The target is a HepT-like ribonuclease domain-containing protein. Its site is a mostly helical surface where hydrophobic side chains sit among charged ones.

Target sequence: MRGGDPGLYIELMAKAARDAIIFVEGLSDQDFLIDEKTQHAVSMCLIVIGENAKRLFAVAPDAMRGHDDIPWISMARMRDRIAHGYEDLHMGVIWKTVRDDLPPLVKALETMLLSYPDPESSTHDRA

Starting 74-residue minibinder: MSEIIERVYNYLMKHPMIGIDIIEDLLKGKEPEEIAKYIGGDPSITLEEIEELAKFVKENPEAGKKLLEELEKQ

Backbone model:
């Protein structure tokens, strides 16, 4: 694995968070609690978010300073809870995380990304 | 005091993944200032409210453990 790219990790977190939000669009909490396919899809998004928070901490902990609006510690722990204890994790916890925690996280990560311009994003602007 | 604790309870139940982390660390004796980082500057809850929760859990660790179980079963 190359020496780490903070912008990539932040971008992967933001994409996974946006995907999870999209996956639950139009569902009630009762709909989500019986929809195992969506539960699994959202849970994988949360794992991606938490894993990349751990990667960002490992390579660029200074990037996290000044972004107190992002719950870095909780996101990293979330990955471990899902990966190692999924059967014991109640889906209401996952539901509330996606509905209440991810929308402000997306906004914060997108703001943070302004400090890490992606060369491929510049290419898209020309298309 | 009961109003502060009620607001903190409502916050934890709305954000149970974060709430689990908060209560676990309070039971381990971590300082409220460190735990405040878990809420990401959310204006719906304050450092003062986290400090009151910390005092409550320190004085009532069995109630803290019961709250943790409740959060985990959301």
């Amino acid at each position: 694995m190359r020496g780490g790219d903070p912008g990539l990790y932040i971008e992967l977190m933001a994409k996974a968070a946006r995907d999870a939000i999209i996956f639950v669009e139009g569902l009630s909490d009762q709909d989500f609690l019986i929809d195992e396919k969506t539960q699994h899809a959202v849970s994988m998004c949360l794992i991606v978010i938490g894993e990349n928070a751990k990667r960002l901490f490992a390579v660029a902990p200074d990037a996290m300073r000044g972004h107190d609006d992002i719950p870095w510690i909780s996101m990293a722990r979330m990955r471990d809870r899902i990966a190692h204890g999924y059967e014991d994790l109640h889906m209401g916890v996952i539901w509330k995380t996606v509905r209440d925690d991810l929308p402000p996280l997306v906004k914060a990560l997108e703001t943070m990304l302004l400090s890490y311009p992606d060369p491929e994003s510049s290419t898209h602007d020309r298309a | 005091m009961s109003e502060i604790i009620e607001r903190v309870y409502n916050y934890l139940m709305k954000h149970p993944m974060i709430g689990i982390d908060i209560i676990e660390d309070l039971l381990k004796g971590k300082e409220p200032e460190e735990i405040a980082k878990y809420i990401g500057g959310d204006p719906s809850i304050t450092l003062e409210e986290i400090e009151e929760l910390a005092k409550f859990v320190k004085e009532n660790p069995e109630a803290g453990k019961k709250l943790l179980e409740e959060l985990e079963k959301q």

All structures and binding changes here are computed, with no measurement to confirm them. Each round edits the incumbent, the best binder so far.

## Round 1

The predicted effect of K14R+D21S+D25N+G40M on binding, judged against the incumbent, is a large reduction. Binder Asp21 and Asp25, on helix 2, form salt bridges to target Arg77, and Asp21 also reaches target Arg81. Neutralizing both may be costly, but the variant cannot be placed reliably.

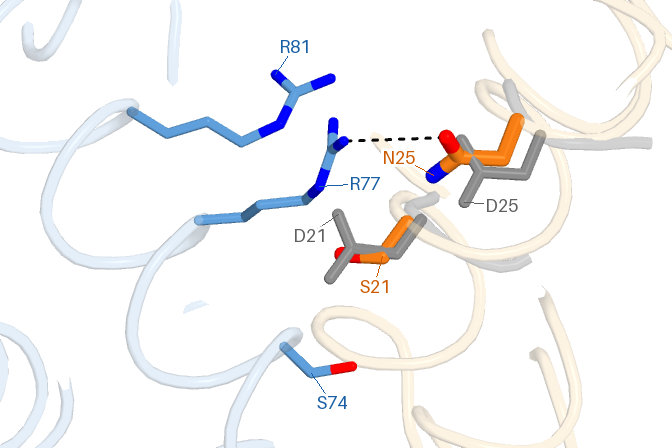
D21S and D25N near target Ser74, Arg77 and Arg81, with old side chains gray, new ones orange and target residues blue. Dashes in these pictures mark polar contacts in a single prediction; some don't hold up in repeat predictions, and the text doesn't count them.

## Round 2

With M17E+D21A+Y38Q+K73T, the modelled complex is far looser than the incumbent's, and its geometry is uncertain. Binder Met17 normally rests against target Met78 and Val93, a plausibly poor home for glutamate. The other edits replace the binder's partners for target Arg77, Arg81, Ile73 and His90.

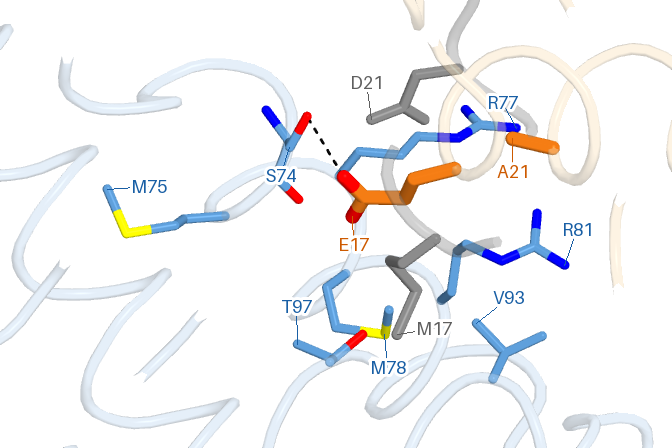
M17E and D21A near target Arg77, Met78, Arg81 and Val93.

## Round 3

Here P16L+I18Y+I20F+D25S sharply lowers predicted binding. No dependable arrangement emerges. Binder Pro16 lies against target Val93 and Lys96, and binder Ile20 against target Arg81, so larger side chains might crowd this face of helix 2.

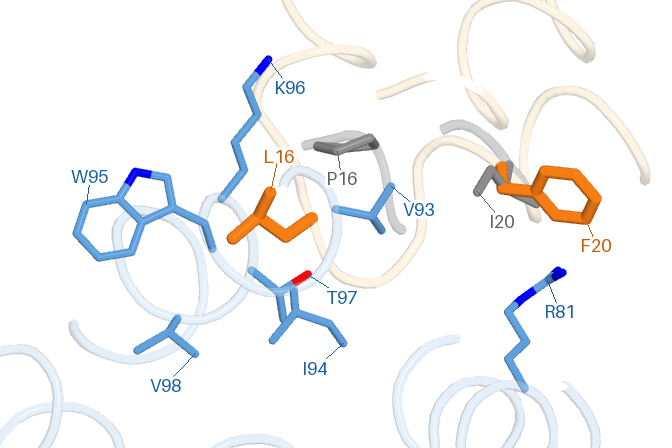
P16L and I20F, overlaid on the incumbent's pose, near target Arg81, Val93 and Lys96.

## Round 4

The computed effect of P16V+M17R+Y38V+E72L on binding is a large reduction. The new contacts are uncertain, but binder position 17 again brings charge to a hydrophobic patch, and valine may not reach target Ile73 as binder Tyr38 does.

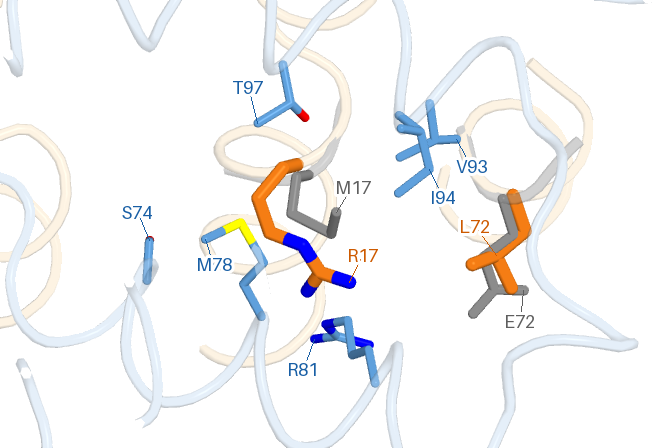
M17R and E72L, overlaid on the incumbent's pose, near target Met78, Arg81 and Val93.

## Round 5

The complex bearing I18V+E72M is predicted to be about as tight as the incumbent's, and neither edit is kept. Binder Met72 gains a backbone hydrogen bond with target His90, while binder Met17 trades target Val93 for Ser74, Met75 and Thr97. Gains and losses may cancel.

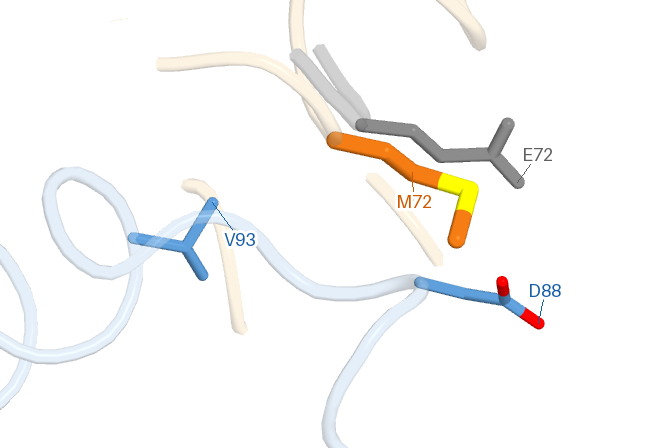
E72M near target Asp88 and Val93.

## Round 6

Here M17I+I18V+E24D+K73R greatly lowers predicted binding, leaving no trustworthy placement. These edits look conservative, but branched isoleucine may fit binder position 17 poorly, and shortening binder Glu24 could strain its salt bridge to target Arg81.

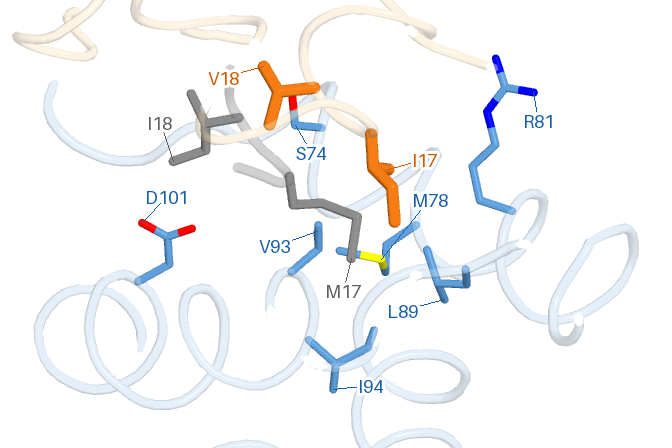
M17I and I18V near target Ser74, Met78, Val93 and Asp101.

## Round 7

The expected effect of K14F+E24I on binding is a large reduction. Binder Lys14 pairs with target Asp100, and binder Glu24 with target Arg81. Hydrophobic replacements can make neither salt bridge, a reasonable explanation, although the variant's position is unresolved.

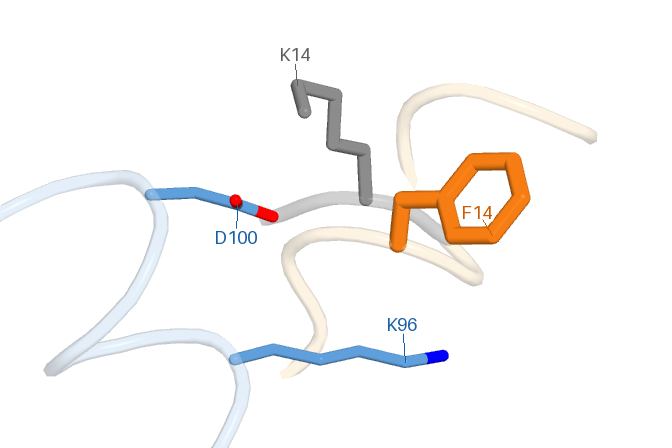
K14F near target Lys96 and Asp100.

## Round 8

With D42F+K73S, the complex is predicted to be tighter, and this becomes the incumbent. Binder Asp42, in a loop, has no steady partner, whereas Phe42 settles against target Asp69, Pro71, Asp101, Pro104 and Leu105. Binder Ser73 only grazes target His90, where lysine made fuller contact. Covering a partly hydrophobic patch probably drives the gain, though the edits are not separated.

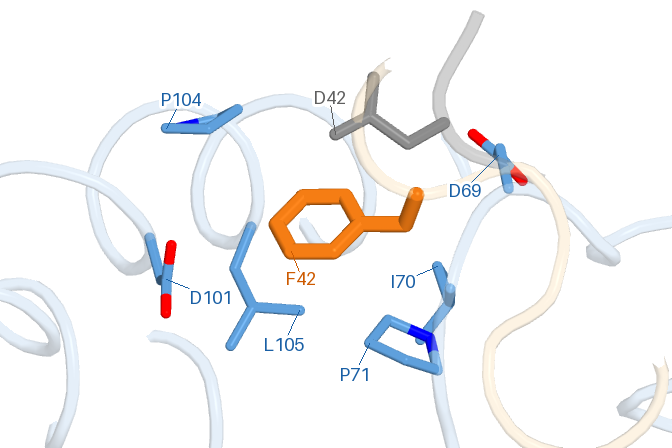
D42F near target Pro71, Asp101, Pro104 and Leu105, with the old binder overlaid on the new pose.

## Round 9

Here M13A+M17F sharply lowers computed binding. Binder Phe17 reaches additional target residues, including Ile82, Leu89 and Ile94. However, the backbone hydrogen bond from binder position 13 to target Lys96 disappears, as does binder Lys14's salt bridge. Accommodating the ring may displace helix 1.

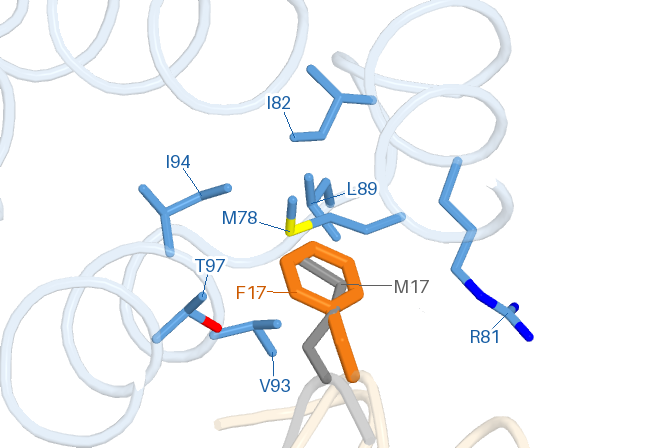
M17F among target Met78, Ile82, Leu89 and Ile94.

## Round 10

The predicted effect of M17F+D21A+D25I+F42Y on binding is a large reduction. Binder Ala21 and Ile25 still touch target Arg77 but cannot balance its charge. Binder Tyr42 leaves the patch phenylalanine occupied and merely brushes target Asp68. Either loss could matter, as could the ring at binder position 17.

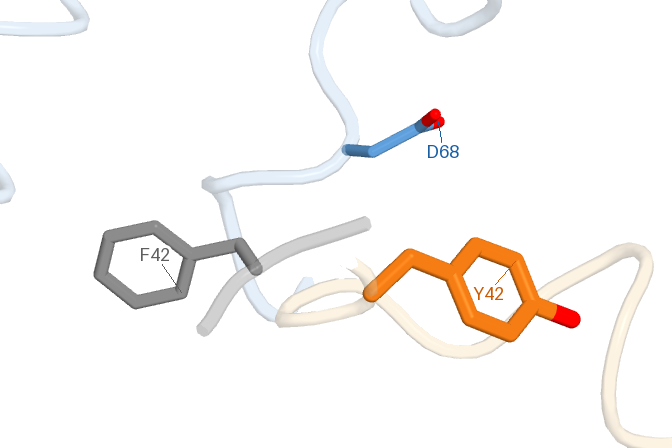
F42Y near target Asp68, with the old binder overlaid on the new pose.

## Round 11

The complex bearing P16D+D21Y is expected to be much looser, and it has no reliable geometry. Binder Asp16 would put charge beside target Val93, while binder Tyr21 substitutes a bulky neutral ring for the acid bridging target Arg77 and Arg81.

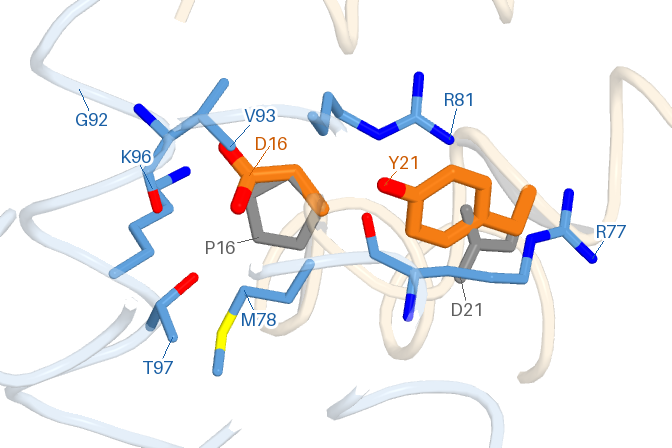
D21Y and P16D, overlaid on the incumbent's pose, near target Arg77, Arg81, Val93 and Lys96.

## Round 12

Here G40L+Q74R greatly lowers predicted binding. The binder's terminal Gln74 hydrogen-bonds to target Lys96, which might repel arginine, and the binder loop may need the flexibility of Gly40. Without a credible placement, both ideas remain guesses.

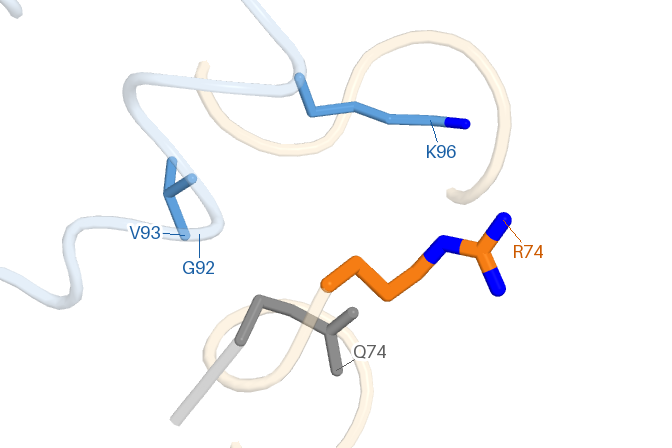
Q74R near target Gly92, Val93 and Lys96.

## Round 13

The modelled effect of M13K+D21S+E24Y+D25H on binding is a large reduction. All three binder acids paired with target Arg77 and Arg81 are gone, which probably helps explain why no convincing complex emerges.

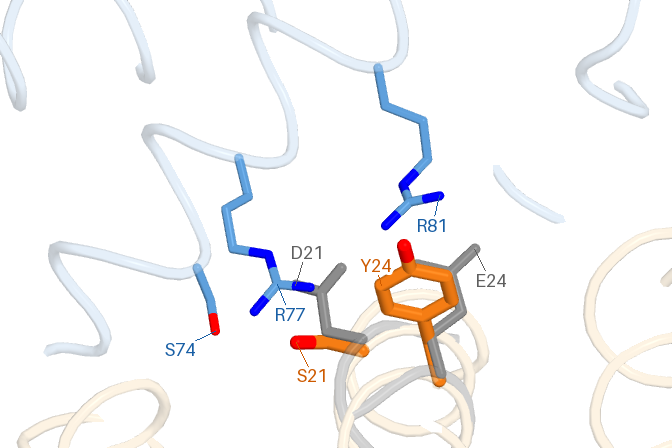
D21S and E24Y, overlaid on the incumbent's pose, near target Ser74, Arg77 and Arg81.

## Round 14

With I18V+I35V+G41K+L71I, the predicted complex is tighter, and all four edits carry forward. Binder Val18 now sits against target Pro71, and binder Met17 shifts from target Val93 to Ser74, Met75 and Thr97. The other edited residues make little or no contact. Round 5 shows the same shift without a gain, so the contacts do not fully explain this.

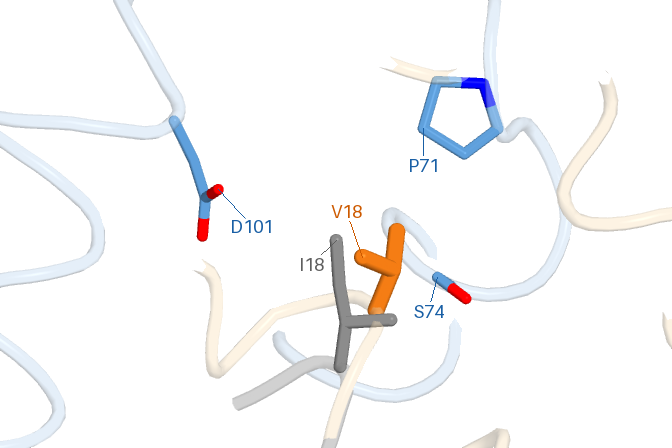
I18V near target Pro71, Ser74 and Asp101.

## Round 15

Here H15N+F42L sharply lowers expected binding. Binder His15, in a loop, lies against target Asp100 and Asp101 and hydrogen-bonds to the latter, while binder Phe42 covers the patch around target Pro104. Neither replacement holds a steady contact, suggesting that one or both rings help anchor the binder.

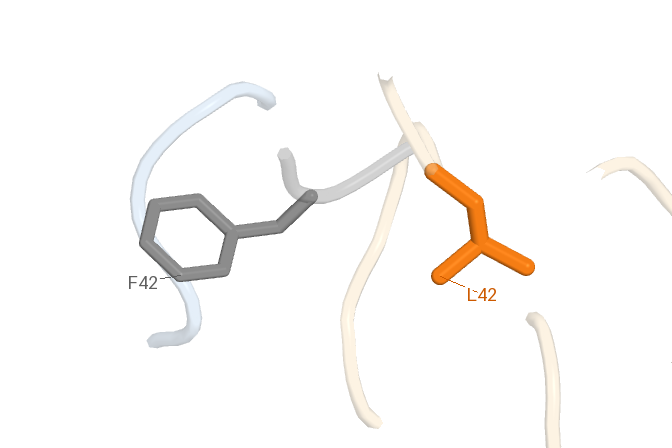
F42L, with the old binder overlaid on the new pose and no target residue close enough to draw.

## Round 16

The predicted effect of I5L+E72M on binding is an improvement, giving a new incumbent. Binder position 5, on helix 1, has no steady target contact before or after. Binder Met72 skims target His90 and Val93, as glutamate did, and now also Arg81. Such faint contacts leave the gain unexplained.

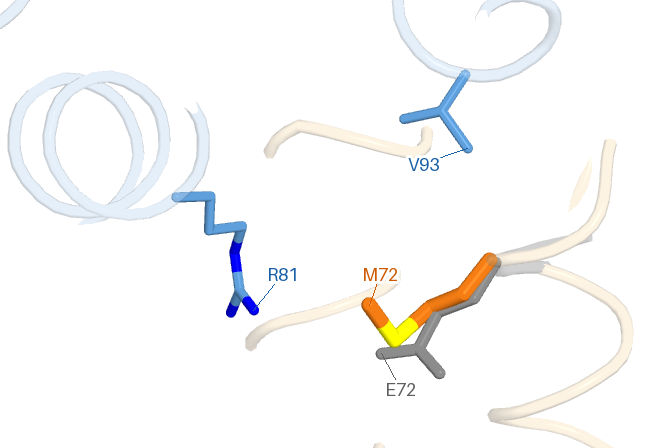
E72M near target Arg81 and Val93.

## Round 17

The complex bearing M17L+D21G is computed to be looser than the incumbent's. Binder Leu17 keeps methionine's partners, but binder Gly21 gives up a hydrogen bond to target Ser74 and salt bridges to Arg77 and Arg81. Glycine also tends to destabilize helices, making D21G the likelier cause, though it is not tested alone.

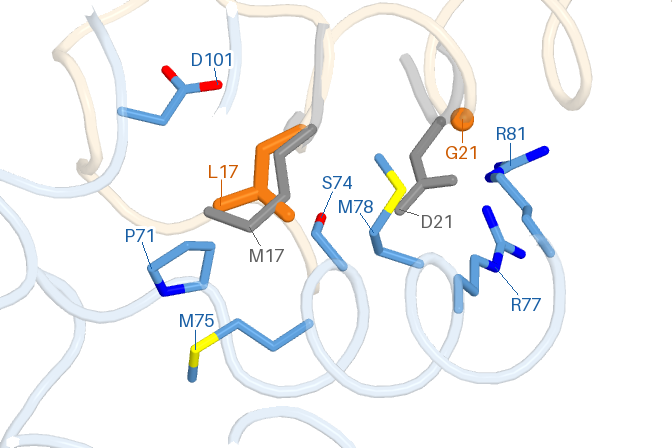
M17L and D21G near target Ser74, Arg77, Met78 and Arg81.

## Round 18

Here S73H+Q74F lowers predicted binding. Binder His73 adds a hydrogen bond to target His90, and binder Phe74 meets target Gly92 and Lys96 just as glutamine does. The contacts do not account for the decline.

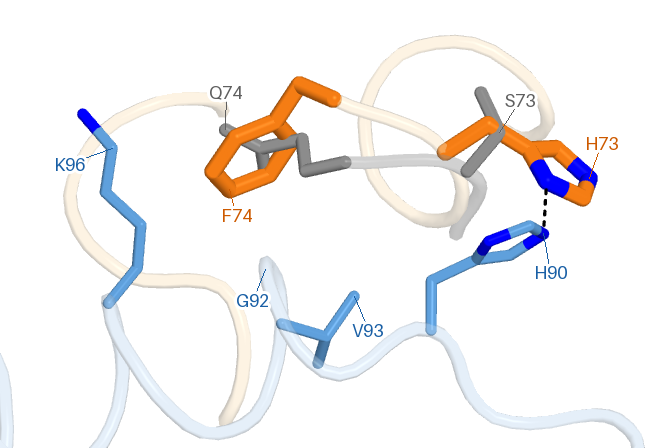
Q74F and S73H near target His90, Gly92 and Lys96.

## What the predictions favor

The best design comes from round 16 and carries I5L+I18V+I35V+G41K+D42F+L71I+E72M+K73S. It has a confidently modelled interface and is predicted to bind far better than the start.

Final sequence: MSEILERVYNYLMKHPMVGIDIIEDLLKGKEPEEVAKYIGKFPSITLEEIEELAKFVKENPEAGKKLLEEIMSQ

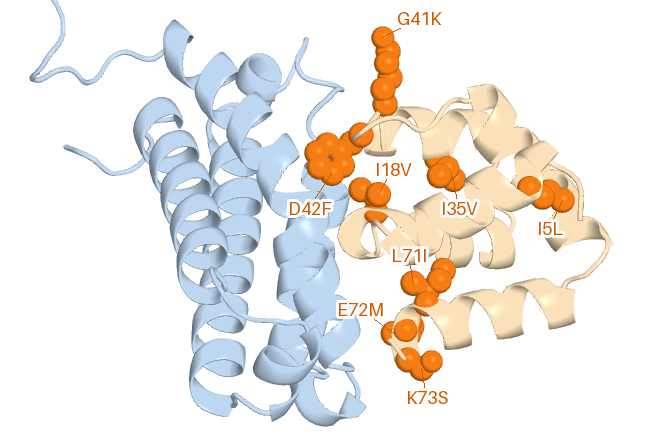
The final complex, with the target pale blue, the binder pale orange and side chains that differ from the start as orange spheres.

Every round combines edits, so preferences at single positions are inferences. On binder helix 2, the predictions favor acids at 21, 24 and 25 facing target Arg77 and Arg81. They also favor a flexible hydrophobic side chain at binder position 17, with methionine lying against target Met75, Met78 and Thr97, flanked by the binder's compact Pro16 and Val18.

Around that helix, they favor binder Lys14 and His15 beside target Asp100 and Asp101, binder Tyr38 on target Ile73, and binder Phe42 on target Pro71, Pro104 and Leu105.

They disfavor variants that remove the helix 2 acids, put charge or an aromatic ring at binder position 17, enlarge the binder's terminal Gln74, or exchange its Phe42 even for tyrosine or leucine. Above all, avoid buying extra contacts at the expense of the existing salt bridges.